# A nanobody against a Sordariomycetes pheromone

The target surface covered by this nanobody consisted of short strands and neighbouring loops, with cysteines, exposed backbone and both nonpolar and charged side chains. The target was a pheromone from Sordariomycetes fungi. Nothing here was made or assayed, so all structures and binding effects are computed predictions.

Target sequence: MAKLFAIILATVAAISGVQAQSCPGNARLCGSEIVNDYQCVERASLIFLTPVGNEPEDCIFPTNEFGEPQARGTACCAIGRCTPSGNSAICD

Starting nanobody: QVQLVESGGGLVQVGGSLRLSCVVSGSIGSNYILGWYRQAPGKRREMVADIFSSGFKNYAGSVKGRFTISRDNAKKTSYLQMNNVKPEDTGVYYCRLDSQGGYWGQGTQVTVSS

Here is the predicted structure of the unmutated complex.
Amino acid sequence: MAKLFAIILATVAAISGVQAQSCPGNARLCGSEIVNDYQCVERASLIFLTPVGNEPEDCIFPTNEFGEPQARGTACCAIGRCTPSGNSAICD
Amino acid sequence: QVQLVESGGGLVQVGGSLRLSCVVSGSIGSNYILGWYRQAPGKRREMVADIFSSGFKNYAGSVKGRFTISRDNAKKTSYLQMNNVKPEDTGVYYCRLDSQGGYWGQGTQVTVSS
Repeated sequence: MAKLFAIILATVAAISGVQAQSCPGNARLCGSEIVNDYQCVERASLIFLTPVGNEPEDCIFPTNEFGEPQARGTACCAIGRCTPSGNSAICD
Repeated sequence: QVQLVESGGGLVQVGGSLRLSCVVSGSIGSNYILGWYRQAPGKRREMVADIFSSGFKNYAGSVKGRFTISRDNAKKTSYLQMNNVKPEDTGVYYCRLDSQGGYWGQGTQVTVSS
């Protein structure tokens, strides 16, 4: 009940896609963590933040203090090489 | 082949300041992350700070407010300004670059003396 309500409320509160909760703030995360693990930003929304020619899952996104992924300066790893490491993802 | 060379390490008194530099050489793209990590004897290597090509920065909680990371994209160089250093800041400081793959420098020793 509370989880379902929170998901709906988060959708209404955000102009962009629905998330269960914000991503970790002040972090650097693989797009795979954002979409699959935290599920804090919809894949479709993350694509708009992804450098052309890359899959979001393979790129490292910084998050601001509010847990919002930032597009500018995003670094992309080779295919399959973005490796979660707490809040400090790396290209492996 | 990407190479990273750290410099600026040494002995610094508690409460003092030290500035580390990391120069990147070799062929890399324009979007890469430069980071500083440190390792004290008997401990795991930990992230200290990083900076994206856009200038977006992250810091470990233990150094926030005391250390400042910056970069000069034209010189392919990252700087770590260490202010108000503490004994727990002692360790080998490593530069790291993330783009496609990951690359480490050889490290520079920082020793904080009382």

Residues are numbered sequentially along each chain, without an antibody numbering scheme. All substitutions were in the binder, and each trial was compared with the baseline, the best design up to that point.

## The CDR2 face and the CDR3 edge

After Phe52Leu/Ser53Asn/Phe56Tyr/Gly102Ile, the first trial, the modelled interface was much less stable. The variant could not be placed reliably, so its contacts are unknown. In the baseline, Phe52 lay against target Arg28, Ile60 and Pro62, and Phe56 covered target Pro62 to Asn64 and Gln70. Gly102 shared a backbone hydrogen bond with target Cys91, where a branched side chain may have been hard to fit.

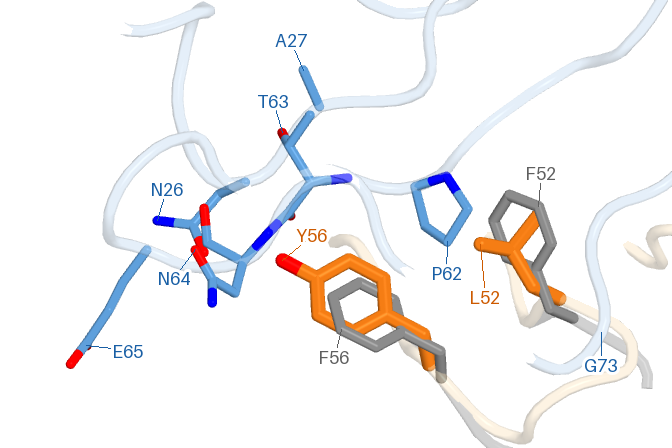
Phe52Leu and Phe56Tyr overlaid on the earlier pose near target Pro62, Thr63 and Asn64, with old side chains gray, new ones orange and target residues blue. Each close-up shows one of several predicted models, with close polar atoms joined by dashes; the discussion ignores those that don't recur across predictions.

Trial 2 altered the binder by Asn31Thr/Ile33His/Phe56Ser/Gln100Glu, and its predicted grip loosened greatly. Again no dependable pose emerged. Ile33 had rested against target Arg28, Ile60 and Ala75, and Gln100 had hydrogen-bonded to the backbone of target Cys76 and Ala78. Making both Ile33 and Phe56 polar plausibly removed useful nonpolar surface.

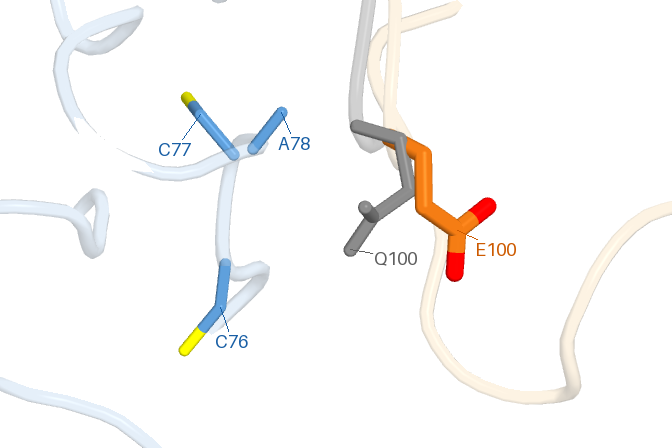
Gln100Glu overlaid on the earlier pose, beside target Cys76, Cys77 and Ala78.

## The rims at target Asn26 and Arg81

When Asn58His/Gln100Arg was made in trial 3, predicted binding went up. Asn58 in CDR2 had only grazed the target, whereas histidine lay against target Asn26, Ala27 and Pro62 and hydrogen-bonded to the Ala27 backbone. Arg100 kept the backbone bonds to target Cys76 and Ala78 and added packing against Ala78. Either closer fit could have helped, and the pair entered the baseline.

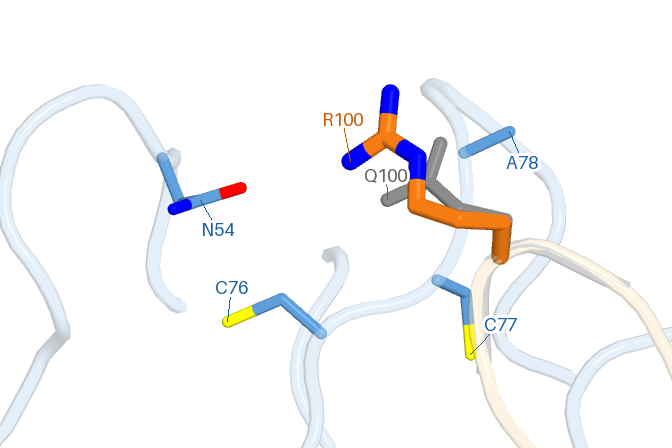
Gln100Arg with target Asn54, Cys76, Cys77 and Ala78.

Trial 4 introduced Gly55Glu/His58Leu/Arg100Gln/Gly101Asp, and the variant outperformed the baseline in predicted binding. Leu58 gave up histidine's hydrogen bond but settled against target Asn26, Ala27 and Arg28. In CDR3, Gly101 had merely brushed target Arg81, and aspartate now formed a salt bridge with it. Glu55 made no lasting contact, while Gln100 kept only the backbone bond to target Ala78. Leu58 and Asp101 seemed the likeliest contributors, and all four substitutions were carried forward.

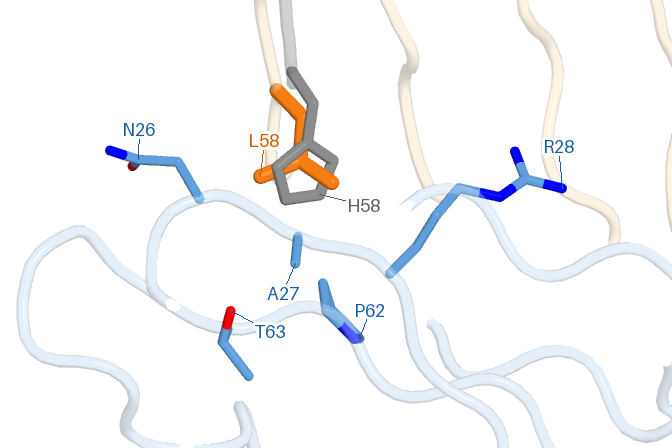
His58Leu beside target Asn26, Ala27 and Arg28.

With Ser53Gly/Glu55Gly/Leu58Asn/Asp101Gly in trial 5, computed binding weakened sharply. Asn58 hardly reached the strand that leucine had covered, and Gly101 could not pair with target Arg81. Binder Asp50 also lost its packing against target Arg28. Positions 53 and 55 had little or no contact before or after, which again suggested that 58 and 101 mattered.

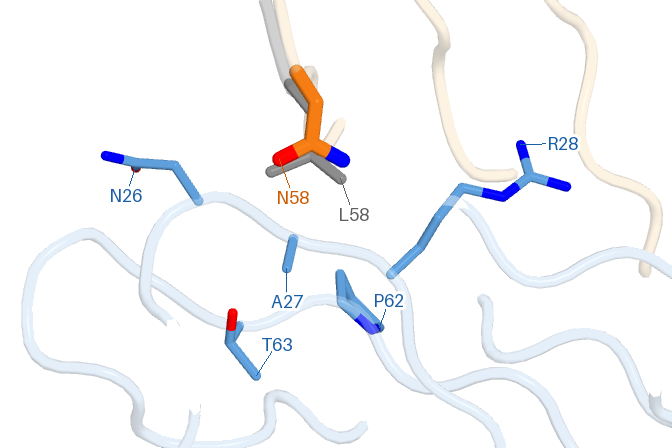
Leu58Asn near target Asn26, Ala27, Pro62 and Thr63.

## The patch around target Pro62 and Gly73

Engineered into the baseline in trial 6, Phe52Tyr/Ser54Asp greatly loosened predicted binding. Tyr52 still met target Pro62 and Gly73 but lost Ile60. Asp54 exchanged serine's hydrogen bond to the backbone of target Arg72 for a salt bridge with that residue, and binder Phe56 lost contact with target Thr63 and Asn64. The new charge pair apparently did not make up for the disturbed fit.

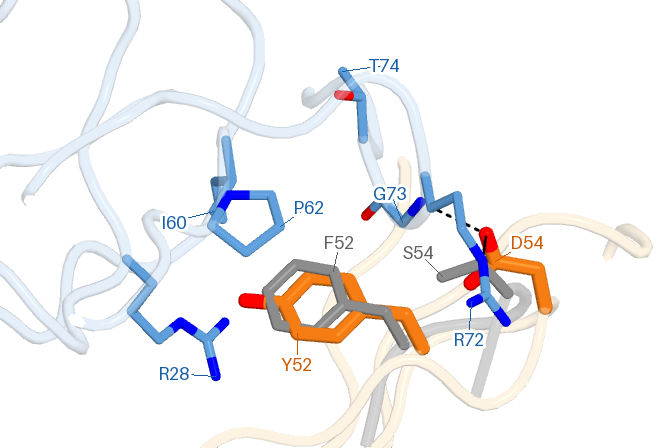
Phe52Tyr and Ser54Asp among target Ile60, Pro62, Arg72 and Gly73.

The interface after Asn31Ile/Ile33Leu/Phe52Trp/Leu58Phe, trial 7, was predicted to be far less stable. No trustworthy pose was available to explain why. Ile33 and Phe52 had both touched target Ile60, and Leu58 had already fitted against target Asn26 to Arg28, so the larger rings may have crowded the surface.

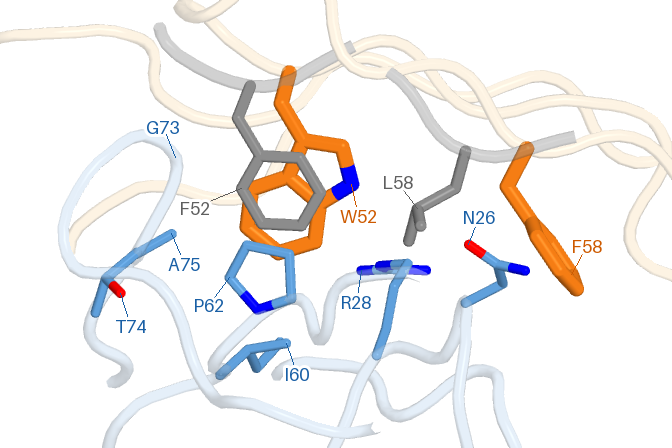
Phe52Trp and Leu58Phe near target Asn26, Arg28, Ile60 and Pro62.

Trial 8 changed the binder by Ile33Thr/Phe52Tyr/Phe56Ala/Gly102Ala, and its modelled hold became much looser. Its placement was too uncertain to give contacts. Threonine offered less nonpolar surface to target Ile60 and Ala75, and Ala56 lacked the ring that had covered target Pro62 to Asn64. Either could have contributed.

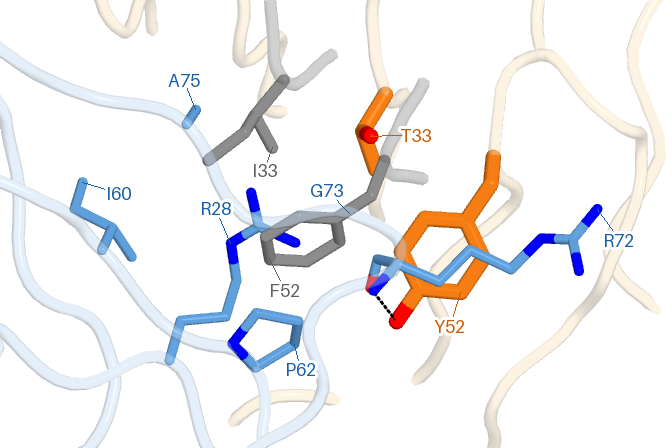
Phe52Tyr and Ile33Thr with target Arg28, Ile60, Pro62 and Ala75.

Making Asn31Gly/Tyr32Asn/Phe52Ala/Phe56Tyr in trial 9 raised predicted binding. Ala52 let go of target Ile60 and Pro62, retaining Gly73. Tyr56 kept target Pro62 and Gln70, traded Thr63 and Asn64 for Arg72 and Gly73, and hydrogen-bonded through its backbone to Arg28. Binder Ser54 gained a bond to the backbone of target Gly73, and framework Met47 reached target Ser88, although binder Asp98 lost its salt bridge with target Arg28. CDR1 positions 31 and 32 stayed peripheral.

Shrinking residue 52 may have let CDR2 settle differently, which could explain why Tyr56 fared better here than alongside Leu52 in trial 1. The whole set became the baseline.

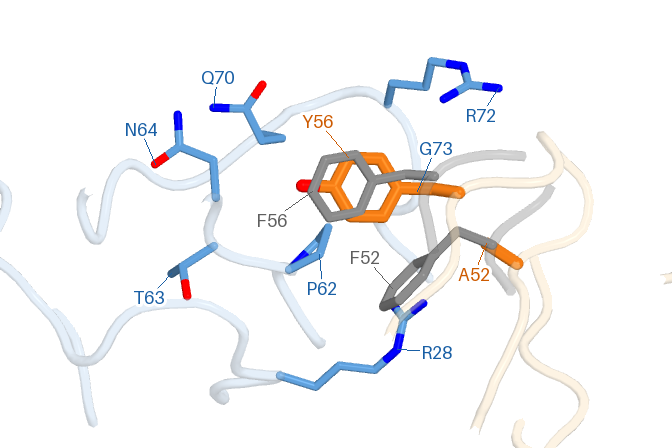
Phe56Tyr and Phe52Ala with target Arg28, Pro62, Gln70, Arg72 and Gly73.

Trial 10 applied Ser54Gly/Glu55Gly/Leu58Phe/Gln100Asp, and the baseline remained by far the better predicted binder. Gly54 lacked serine's hydroxyl and lost the bond to target Gly73. Phe58 no longer touched target Ala27, binder Tyr56 left target Arg72 and Gly73, and binder Met47 left target Ser88. Asp100 preserved the backbone bonds, so the damage probably arose in CDR2.

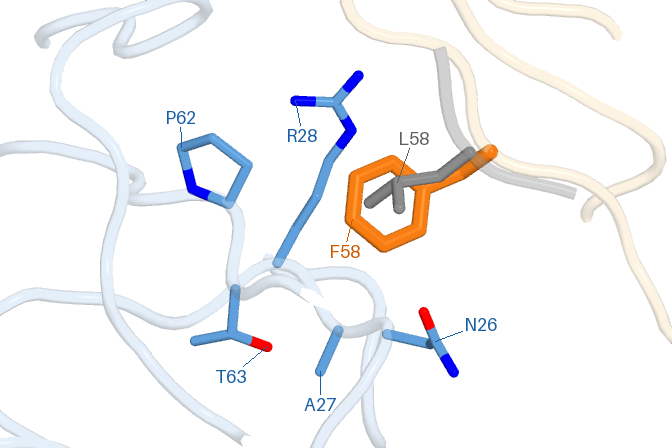
Leu58Phe beside target Asn26, Ala27 and Arg28.

With Tyr56Phe/Gly102Ser in trial 11, predicted binding fell steeply. Without the hydroxyl, residue 56 kept target Arg28, Pro62 and Gln70 but lost Arg72 and Gly73. Ser102 added hydrogen bonds to target Cys91 and Asp92, while binder Arg96 lost its own to Cys91. Either site could have been responsible, and the added bonds did not compensate.

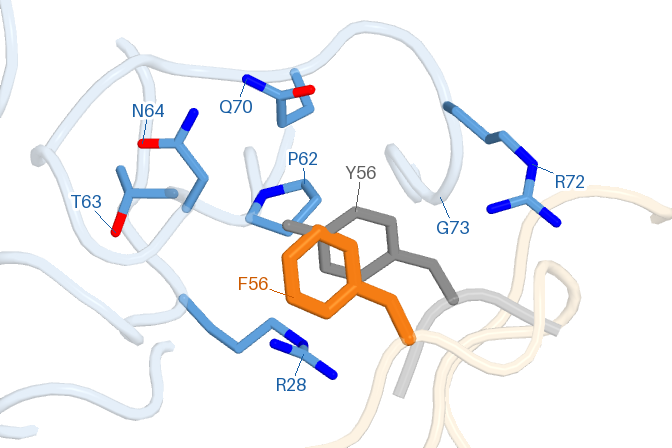
Tyr56Phe near target Pro62, Gln70, Arg72 and Gly73.

## Around target Arg28 and Cys91

Built into the baseline in trial 12, Asp50Pro/Arg96Gln/Asp98Glu/Gly102His loosened modelled binding severely. The variant had no reliable pose. Asp50 had formed a salt bridge with target Arg28, which proline cannot do. Arg96 and Asp98 had lain against target Ile90 and, like Gly102, hydrogen-bonded to the Cys91 backbone. That network plausibly depended on side-chain length and shape.

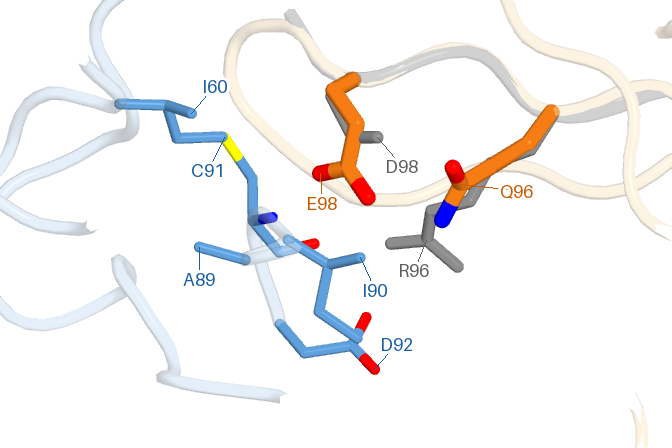
Asp98Glu and Arg96Gln overlaid on the earlier pose, near target Ile90, Cys91 and Asp92.

After Ile33Met/Tyr56Leu/Ser99Leu/Asp101Phe in trial 13, the computed interface was much less stable. Met33 additionally reached target Pro62, and Leu99 remained marginal. Leu56 picked up target Asn64 but lost Arg72 and Gly73, and binder Ser54 lost its bond to Gly73. Phe101 lay against target Ala78 and Arg81 in place of the salt bridge. Nonpolar contact seemed a poor substitute for the lost interactions.

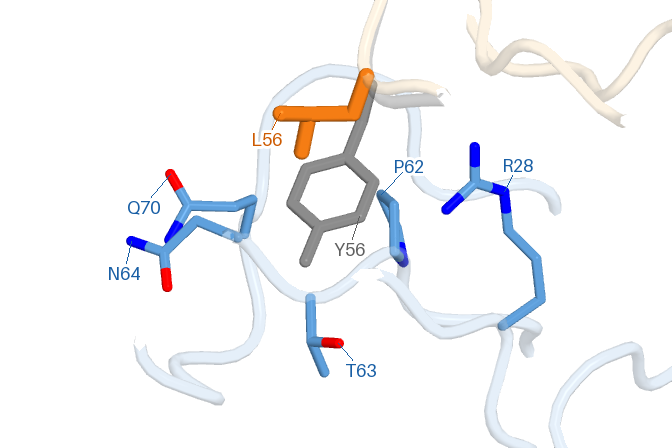
Tyr56Leu with target Arg28, Pro62, Asn64 and Gln70, the old binder overlaid on the new pose.

Trial 14 altered the binder by Tyr56Asp/Gly102Pro, and its expected grip slackened greatly. Asp56 formed a salt bridge with target Arg28 but surrendered all of the ring's packing. Pro102, having no backbone NH, touched target Cys91 without hydrogen-bonding to it. Binder Ile33 and Leu58 also lost contact with target Arg28 and Ala27, respectively. As in trial 6, a new charge pair apparently could not replace a close fit.

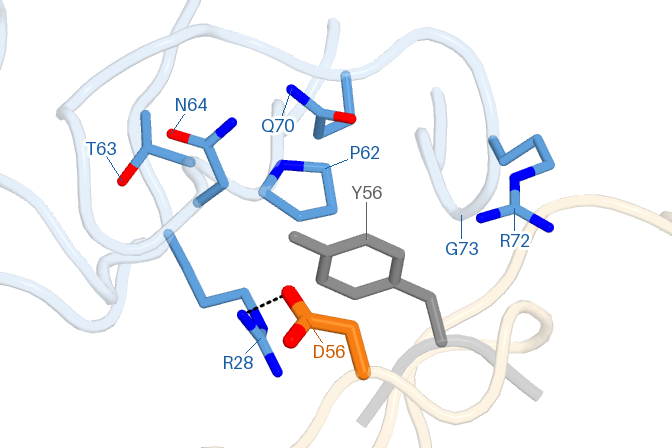
Tyr56Asp with target Arg28, Pro62, Gln70 and Arg72.

When Ile33Trp/Leu58Asp was made in trial 15, predicted binding dropped a long way. The variant could not be positioned with confidence. Tryptophan may have been too large for isoleucine's place among target Arg28, Ile60 and Ala75, and aspartate would have offered target Asn26 to Arg28 little of leucine's nonpolar surface.

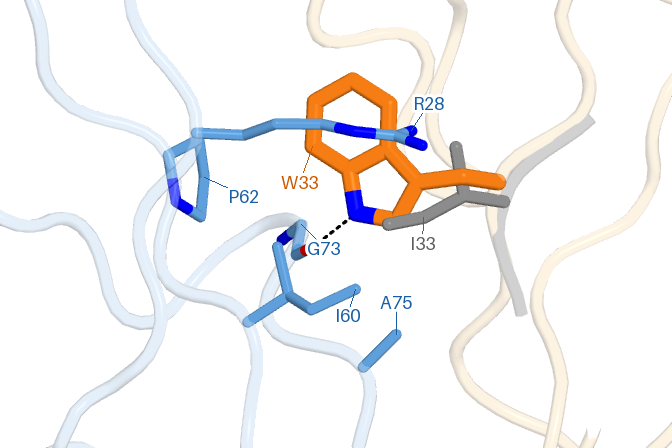
Ile33Trp among target Arg28, Ile60 and Ala75.

Trial 16 introduced Ala52Thr/Ser54Asn/Arg96His/Gln100Met, and the baseline stayed well ahead in predicted binding. With no dependable pose, the cause remained open. The substitutions enlarged Ala52 and Ser54, both in contact with target Gly73, and shortened Arg96, which had reached the backbone of target Cys91. Gln100 had bonded through its own backbone, which methionine could in principle also do.

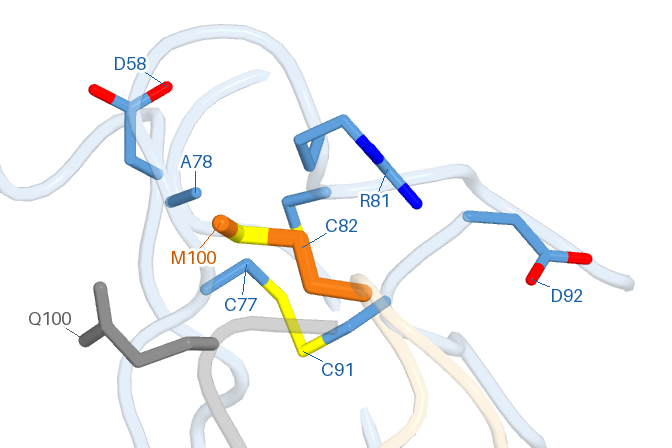
Gln100Met overlaid on the earlier pose, near target Cys77, Ala78 and Arg81.

## The whole interface

The best design came from trial 9 and differed from the start by Asn31Gly/Tyr32Asn/Phe52Ala/Gly55Glu/Phe56Tyr/Asn58Leu/Gly101Asp. It was predicted to bind far better than the starting nanobody, with a confidently modelled interface.

Final nanobody: QVQLVESGGGLVQVGGSLRLSCVVSGSIGSGNILGWYRQAPGKRREMVADIASSEYKLYAGSVKGRFTISRDNAKKTSYLQMNNVKPEDTGVYYCRLDSQDGYWGQGTQVTVSS

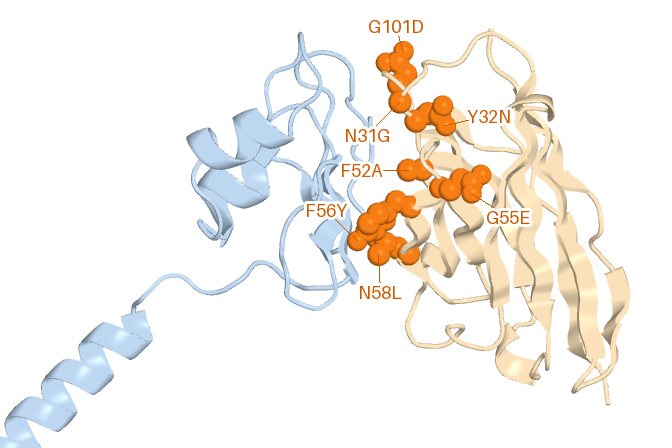
The final complex, with the target pale blue, the binder pale orange and side chains that differ from the start as orange spheres.

No substitution was tried alone, so the preferences at single positions are inferences. Around target Arg28, the predictions favored medium-sized aliphatic side chains at binder positions 33 (isoleucine) and 58 (leucine), with Asp50 supplying the opposite charge. Toward target Pro62 and the Gln70 to Gly73 loop, they favored Tyr56 together with a small Ala52 and a hydrogen-bonding Ser54.

In CDR3, they favored Arg96, Asp98 and Gly102 along the backbone of target Cys91, and Asp101 opposite target Arg81. Position 100 bound mainly through its backbone, and both glutamine and arginine appeared in improved designs.

The predictions argued against larger rings at binder positions 33, 52 and 58, losing the aromatic ring at 56, and adding any side chain at 102. They also disfavored salt bridges gained at the expense of existing packing and hydrogen bonds.